Designing a minibinder against archaeal translation initiation factor 6

The target was an archaeal translation initiation factor 6, or possibly one domain of it. The protein is known for keeping the two ribosomal subunits apart.

Target sequence: MANDSAALVHPGLSSRACETVSETLGVNVQKGTIGGLKTVGMAGVATNKGLLVHPRVSEEEIALLEELFELPVDVGTVNLGSPLVGSGVLANSHGYFAGRDTTGPELGRIEDALGFLV

Starting minibinder, 93 residues: SDFNDKIILNLVFYLADSKDDDDEKKKEKIFNDFLLLLAASAFPPKKEKIDEKKMKKLLKIGLSDKEADKFLDKFKKYPEKAEKSDKFQYIPH

Structure prediction before any mutation:
């Protein structure tokens, strides 16, 4: 899970792998989980305006994300209740792709969290 | 492009997780869904090309040089599938 400033990576990556990610992408890197999931790229999505993550995200995980990304963290679902938001949303500064079955309320949450409403 | 960087990092995470999973059918589904999402991100408003050097460098975190090349060759063929898929909707802003 990454934006232009930071990346949260799978906790199983070696320190060398984390350095490769940091150098290749030019971002600050930290290991962690979202909702207890190691597959953080499936459990969350980030823009330069905010994060949308798995609804089971813990207070400790939120604190790490807020420190690493310096952005607000919100929770949501995609594709009619799936908590794996990163598998159903890909976003940049120009717009986003969402899974076909994503409902109006879910889209509204995506837009609010990732900075598309303003 | 911030699409390319996000896609490459998500790909690294999929490969790291899939390498520890012996269920080949599940790995193939995750891989194909990720390739579809990756190819969809190359869809306009701008035609952005994936930085293959950057992608290969990240892929080699979990793959050999030969395996990384095989993946990149498969990936180059996936954009046509993404254009024909209706699994995703694009919302511009």
């Amino acid at each position: 899970m990454a934006n232009d400033s930071a990346a949260l990576v799978h906790p199983g990556l070696s320190s060398r792998a984390c350095e490769t990610v940091s150098e290749t992408l030019g971002v600050n890197v930290q290991k962690g989980t979202i909702g207890g999931l190691k597959t953080v790229g499936m459990a969350g999505v980030a823009t330069n305006k905010g994060l949308l993550v798995h609804p089971r995200v813990s207070e400790e995980e939120i604190a790490l994300l807020e420190e690493l990304f310096e952005l607000p963290v919100d929770v949501g679902t995609v594709n009619l209740g799936s908590p794996l938001v990163g598998s159903g949303v890909l976003a940049n500064s120009h717009g986003y792709f969402a899974g076909r079955d994503t409902t109006g309320p879910e889209l509204g949450r995506i837009e609010d969290a990732l900075g598309f409403l303003v | 492009s911030d699409f390319n960087d996000k896609i490459i990092l998500n790909l690294v995470f999929y490969l790291a997780d899939s390498k520890d999973d012996d269920d080949e059918k599940k790995k193939e589904k995750i891989f194909n869904d990720f390739l579809l999402l990756l190819a969809a991100s190359a869809f306009p408003p701008k035609k952005e090309k994936i930085d293959e050097k950057k992608m290969k460098k990240l892929l080699k975190i979990g793959l050999s040089d030969k395996e990384a090349d095989k993946f990149l060759d498969k990936f180059k063929k996936y954009p046509e599938k993404a254009e024909k898929s209706d699994k995703f909707q694009y919302i511009p802003h």

The site ran from the target's N-terminus and the helix bearing T20 and T24 across to L90 and the strand from G95 to G99. The binder met it with three helices and a strand of its own. Every structure and binding outcome here was computed, not measured.

Each design was built on and compared with the parent sequence, meaning the best one so far. All changes were in the binder, and target residues are marked as such.

The first design, K6R/K57E/F88V, was predicted to reduce binding. K6 had rested against target A2 and N3, K57 against target T20, and F88 against target G99. The variant could not be placed reliably, so its contacts were unknown. Valine may have been too small to replace the ring, but any of the three changes could have been responsible.

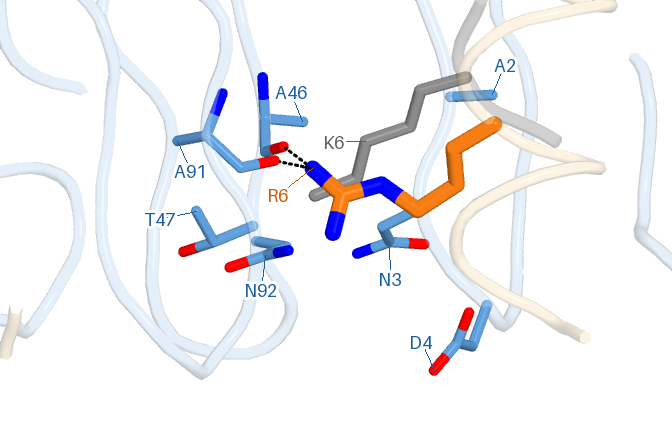
K6R near target A2, N3 and D4, with the old side chain gray, the new one orange and target residues blue. Throughout, dashed lines are the polar contacts of just the one model drawn; a bond that most other predictions lack is treated as absent in the text.

In predicted binding, D5A/K49P/Q89I was neither a gain nor a loss. Positions 5 and 49 had little or no contact before or after. I89 gave up glutamine's hydrogen bonds to the backbone of target G99 and R100 but kept the main-chain pairing with target A98, suggesting that the pairing mattered more.

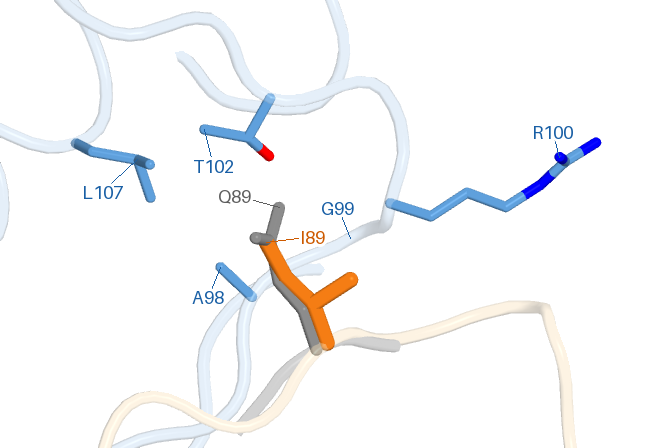
Q89I beside target A98, G99 and R100.

When A40M/F88Y/Q89H was introduced, the modelled complex was about as tight as before. M40 met target F97 as alanine had, Y88 lay across target F97 to G99, and H89 stayed paired with target A98. Binder D86 traded a backbone hydrogen bond to target R100 for a salt bridge. The strand apparently tolerated another aromatic ring at 88.

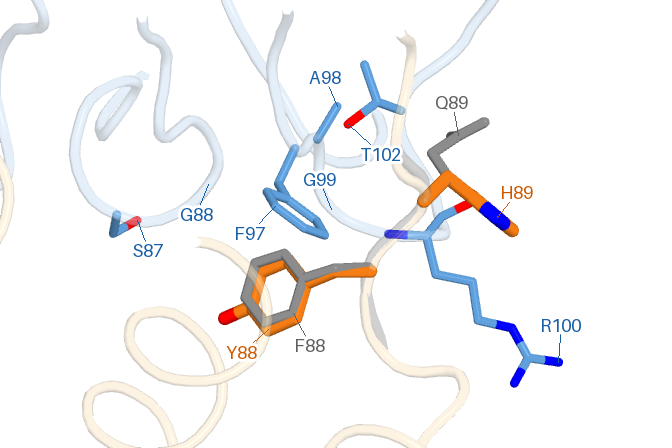
Q89H and F88Y with target F97, A98, G99 and R100.

For A16S/I61V/Y90K, the model expected binding to fall. A16 had made no lasting contact, whereas I61 had touched target T20 and Y90 had covered target G95 to F97. No dependable complex emerged. Replacing a broad ring with a flexible, charged lysine was one plausible cause.

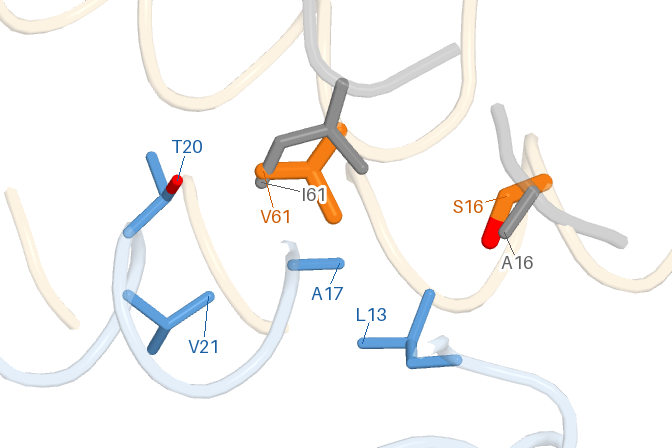
I61V and A16S near target L13, A17, T20 and V21.

Predicted binding by D5Y/L58H/D86E trailed that of the parent sequence, and the variant's position was uncertain. D5 had grazed target L25, L58 had leaned on target T24, and D86 had made a backbone hydrogen bond with target R100. The more polar histidine may have suited that helix contact less well than leucine.

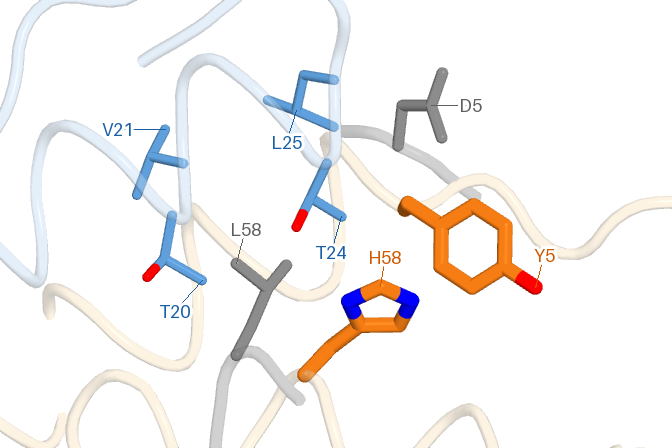
D5Y and L58H near target T20, V21, T24 and L25.

K54R/D86S/F88A was expected to bind less strongly than the parent sequence. It altered the contact between K54 and target T24, along with two residues beside target G99 and R100. Without a trustworthy structure I could only suspect the missing ring, since glycine leaves a flat surface that alanine can hardly cover.

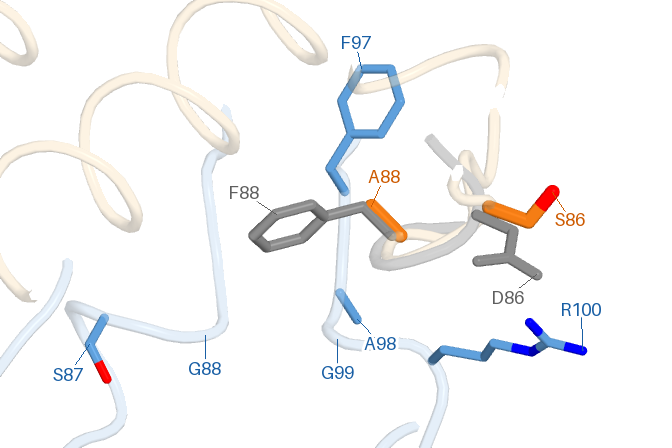
F88A and D86S near target F97, G99 and R100.

Next I looked at D5L/D20E/A40L, and the prediction was enhanced binding. L5 settled against target L25, which aspartate had only brushed, and L40 took over alanine's contact with target F97. Position 20 stayed clear of the target. More nonpolar surface against two hydrophobic partners probably helped, though neither leucine was tested alone. This became the parent sequence.

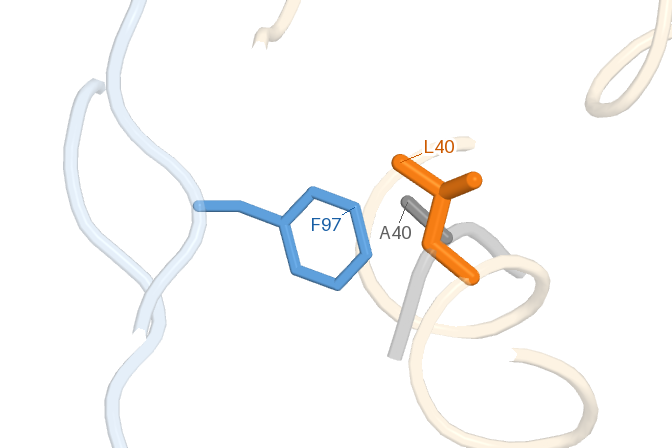
A40L beside target F97.

In terms of predicted binding, F13L/L37I/L58V was a step backward. Binder L13 still touched target V9, H10 and L13 but lost target V40, while I37 stayed on target L90. The shorter V58 lost target V21 and hardly reached target T24. New contacts from binder K6 to target N3 and L25 evidently did not compensate.

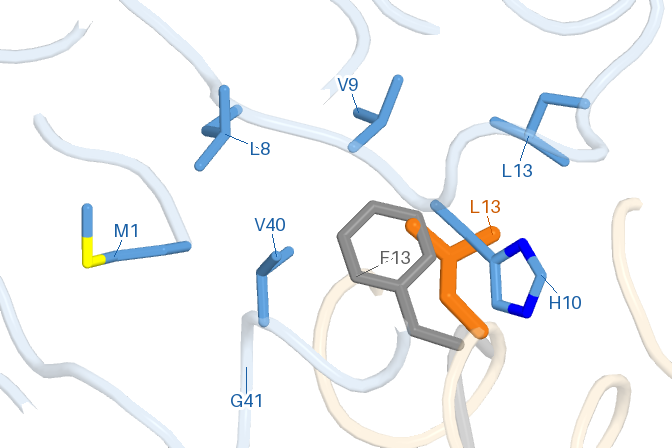
F13L among target V9, H10, L13 and V40.

With F3V/F13L/I30F, the computed complex was about as stable as the parent's. V3 kept target L90 but lost target A91, F30 replaced isoleucine against target M42, and binder L13 again let go of target V40. F13L therefore looked tolerable, pointing to position 58 or 37 as the likelier trouble in the previous design.

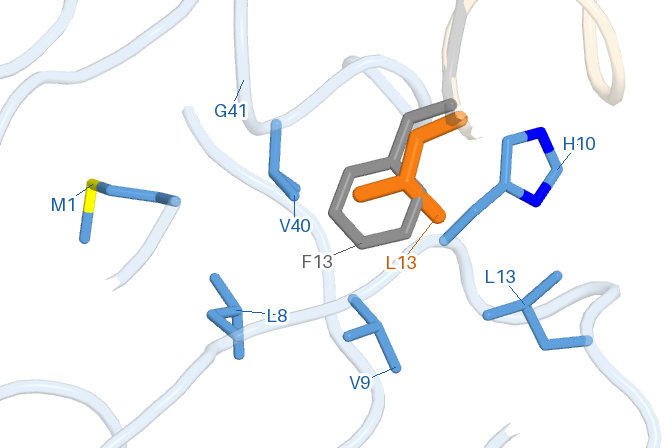
F13L with target M1, V9, H10, L13 and V40.

For D2Q/F3Y/L40Y, the model expected binding to hold. Q2 touched target L25, where aspartate had skimmed target D4. The ring at 3 shifted from target L90 and A91 to A91 and N92, and Y40 remained on target F97. Binder K6 gained a hydrogen bond to the target backbone and binder Y90 lost one, so the effects may have cancelled.

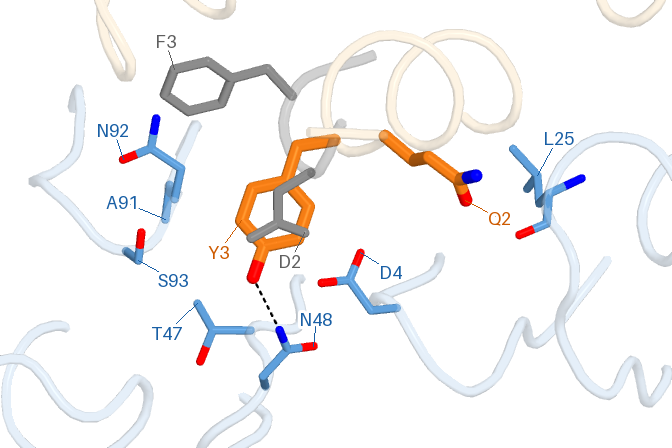
F3Y and D2Q near target D4, L25, A91 and N92.

Computed binding by S1N/D2K/K57V fell far behind that of the parent sequence, with no credible placement. S1 had hydrogen-bonded to target D4, D2 had sat at that residue's edge, and K57 had touched target T20. A lysine near the acidic target D4 might have seemed favorable, and these few contacts did not explain so large a drop.

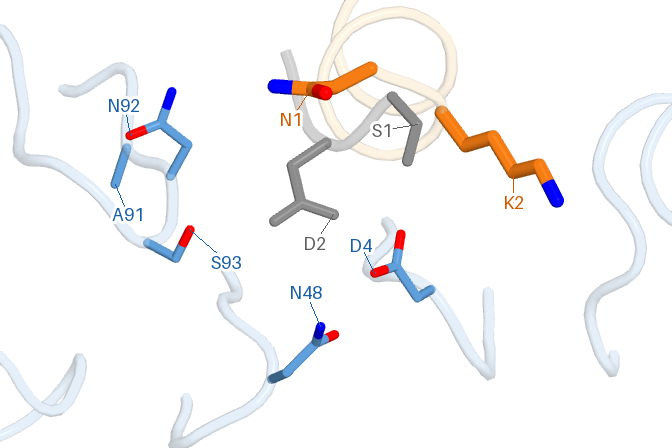
D2K and S1N, laid onto the earlier design's pose, near target D4, N48 and N92.

The L5G/K6R/I61M variant was predicted to bind less strongly, and its structure on the target was unresolved. L5 had contacted target L25, K6 had hydrogen-bonded to the backbone of target A46, and I61 had met target T20. Glycine removes a side chain and tends to destabilize helices, though K6R had also appeared in an earlier setback.

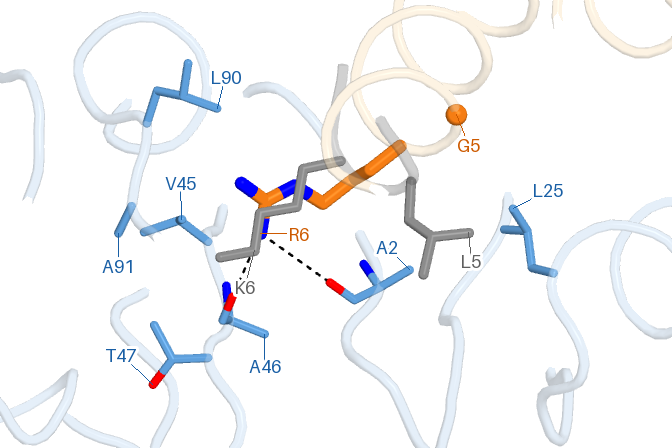
K6R and L5G near target A2, L25 and A46.

For L58S/F88T/I91S, the predicted call was greatly reduced binding, with no reliable complex. L58 had covered target V21 and T24, F88 target G88 and F97 to G99, and I91 target Y96 and L107. Putting small polar residues at all three sites probably stripped too much hydrophobic surface from both the helix and strand contacts.

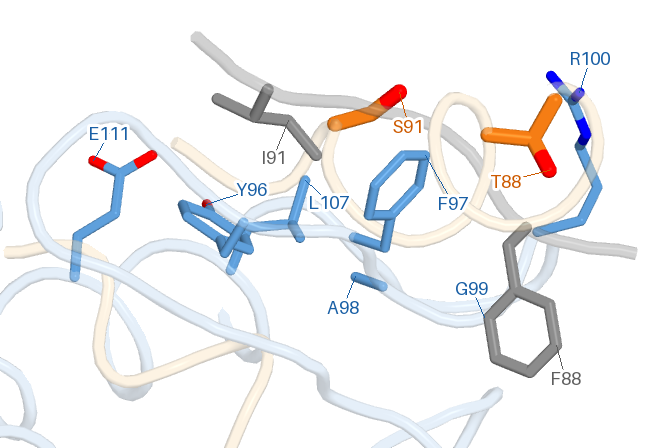
F88T and I91S, laid onto the earlier design's pose, near target Y96, F97, G99 and L107.

K54V/I61F was a predicted step down from the parent sequence. K54 and I61 had rested on target T24 and T20, respectively, and the new contacts could not be established. Valine, methionine and phenylalanine at 61 had now all appeared in weaker designs, hinting at a preference for isoleucine's shape, although each came with other changes.

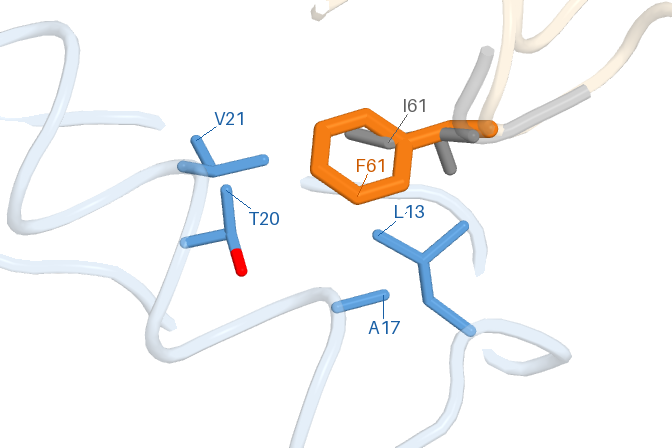
I61F near target A17, T20 and V21.

When S1Y/L40Q/K87Q was introduced, the predicted complex was weaker and its arrangement doubtful. S1 had hydrogen-bonded to target D4, and L40 had lain on target F97. K87 had paired with target R100 through the backbone, which glutamine could also do. A polar amide against the target's phenyl ring, or losing the serine's bond, seemed likelier causes.

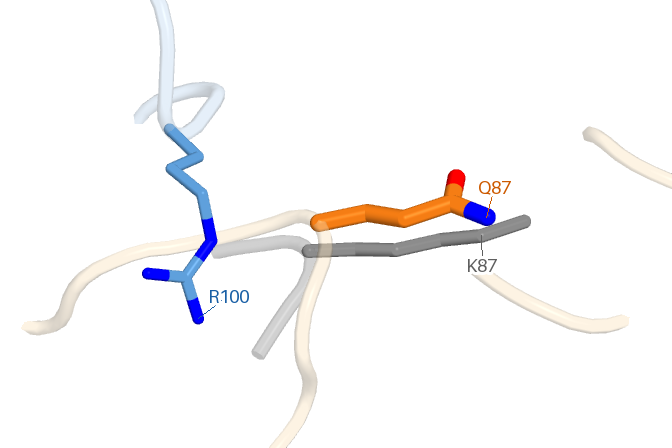
K87Q beside target R100.

For F13N/L37K, the model expected binding to rise sharply. N13 gave up the ring's contacts with target L13 and V40, stayed against target V9 and H10, and hydrogen-bonded to the latter's backbone. K37 kept leucine's contact with target L90 and added a hydrogen bond to the backbone of target S87.

Binder L9, A16 and I61 also gained contacts with target V9, H10 and A17, respectively. Leucine at 13 and isoleucine at 37 could not have made those side-chain hydrogen bonds, so polar groups reaching the target's backbone plausibly explained the gain. The two changes shared the credit, and both entered the parent sequence.

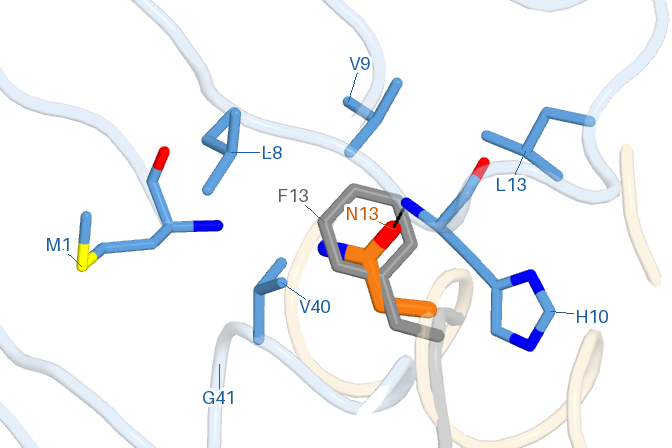
F13N among target V9, H10, L13 and V40.

Modelled binding by I7V/F43T/F88R trailed that of the parent sequence. V7 scarcely reached target L90, and T43 lost the contact with target F97. R88 touched only target F97, where phenylalanine had also covered target G88, A98 and G99. Binder N10, P45 and Q89 lost contacts too, while binder D17 gained a hydrogen bond. Thinner hydrophobic coverage was the likely cost.

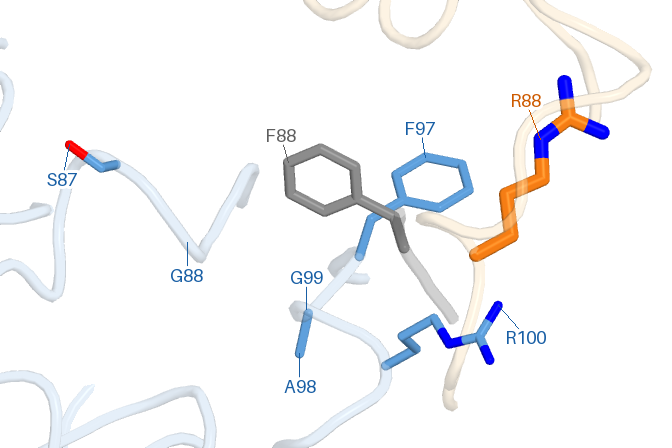
F88R near target G88, F97, A98 and G99.

The F34Y/P44L/Q89I variant was expected to bind more strongly than the parent sequence, and it was kept. Y34 made slight new contact with target M42. Where proline had only grazed target H94, L44 nestled against target N92, Y96 and F97, and binder P45 gained a backbone hydrogen bond to target N92.

I89 lost glutamine's side-chain hydrogen bonds but stayed paired with target A98 and touched target R100, while binder Y90 and H93 lost some contact around target H94 and G95. Since Q89I had earlier appeared in a neutral design, P44L was the likeliest contributor, though it was never isolated.

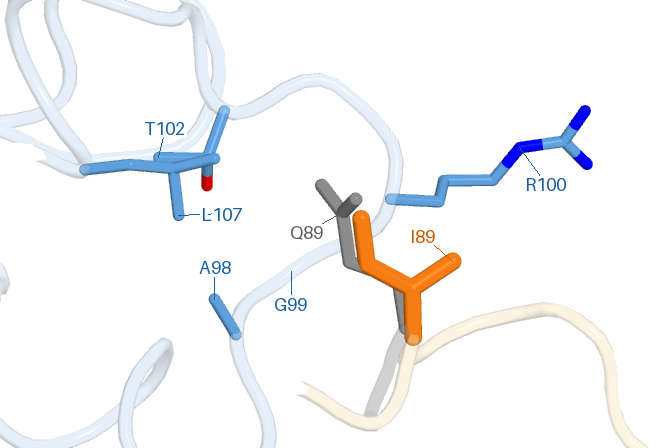
Q89I with target A98, G99, R100 and L107.

That design was the best overall, with a confidently modelled interface and far better predicted binding than the start. It carried D5L/F13N/D20E/F34Y/L37K/A40L/P44L/Q89I.

Final sequence: SDFNLKIILNLVNYLADSKEDDDEKKKEKIFNDYLLKLALSAFLPKKEKIDEKKMKKLLKIGLSDKEADKFLDKFKKYPEKAEKSDKFIYIPH

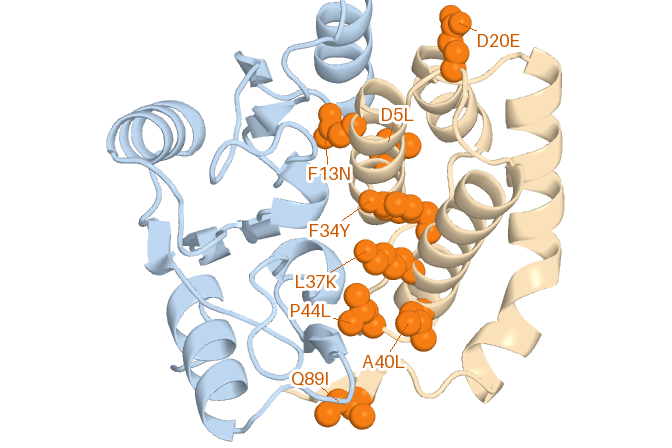
The final complex, with the target pale blue, the binder pale orange and side chains that differ from the start as orange spheres.

The predictions favored a binder strand paired with target Y96, A98 and R100, carrying aromatic rings at 88 and 90 and isoleucine at 91, with more freedom at 89. They also favored nonpolar cover for target F97 from binder L40, F43 and L44, and for target L90 and L25 from binder I7 and L5. Binder L58 and I61 suited the target helix from A17 to T24. The largest predicted gain came with polar side chains at 13 and 37, where asparagine and lysine reached the backbone of target H10 and S87.

Because changes came in groups, the warnings are tentative. The predictions argued against a nonaromatic residue at 88, shorter or more polar residues at 58, replacing I61, and polar side chains at 40 or 43 that leave target F97 without a hydrophobic partner.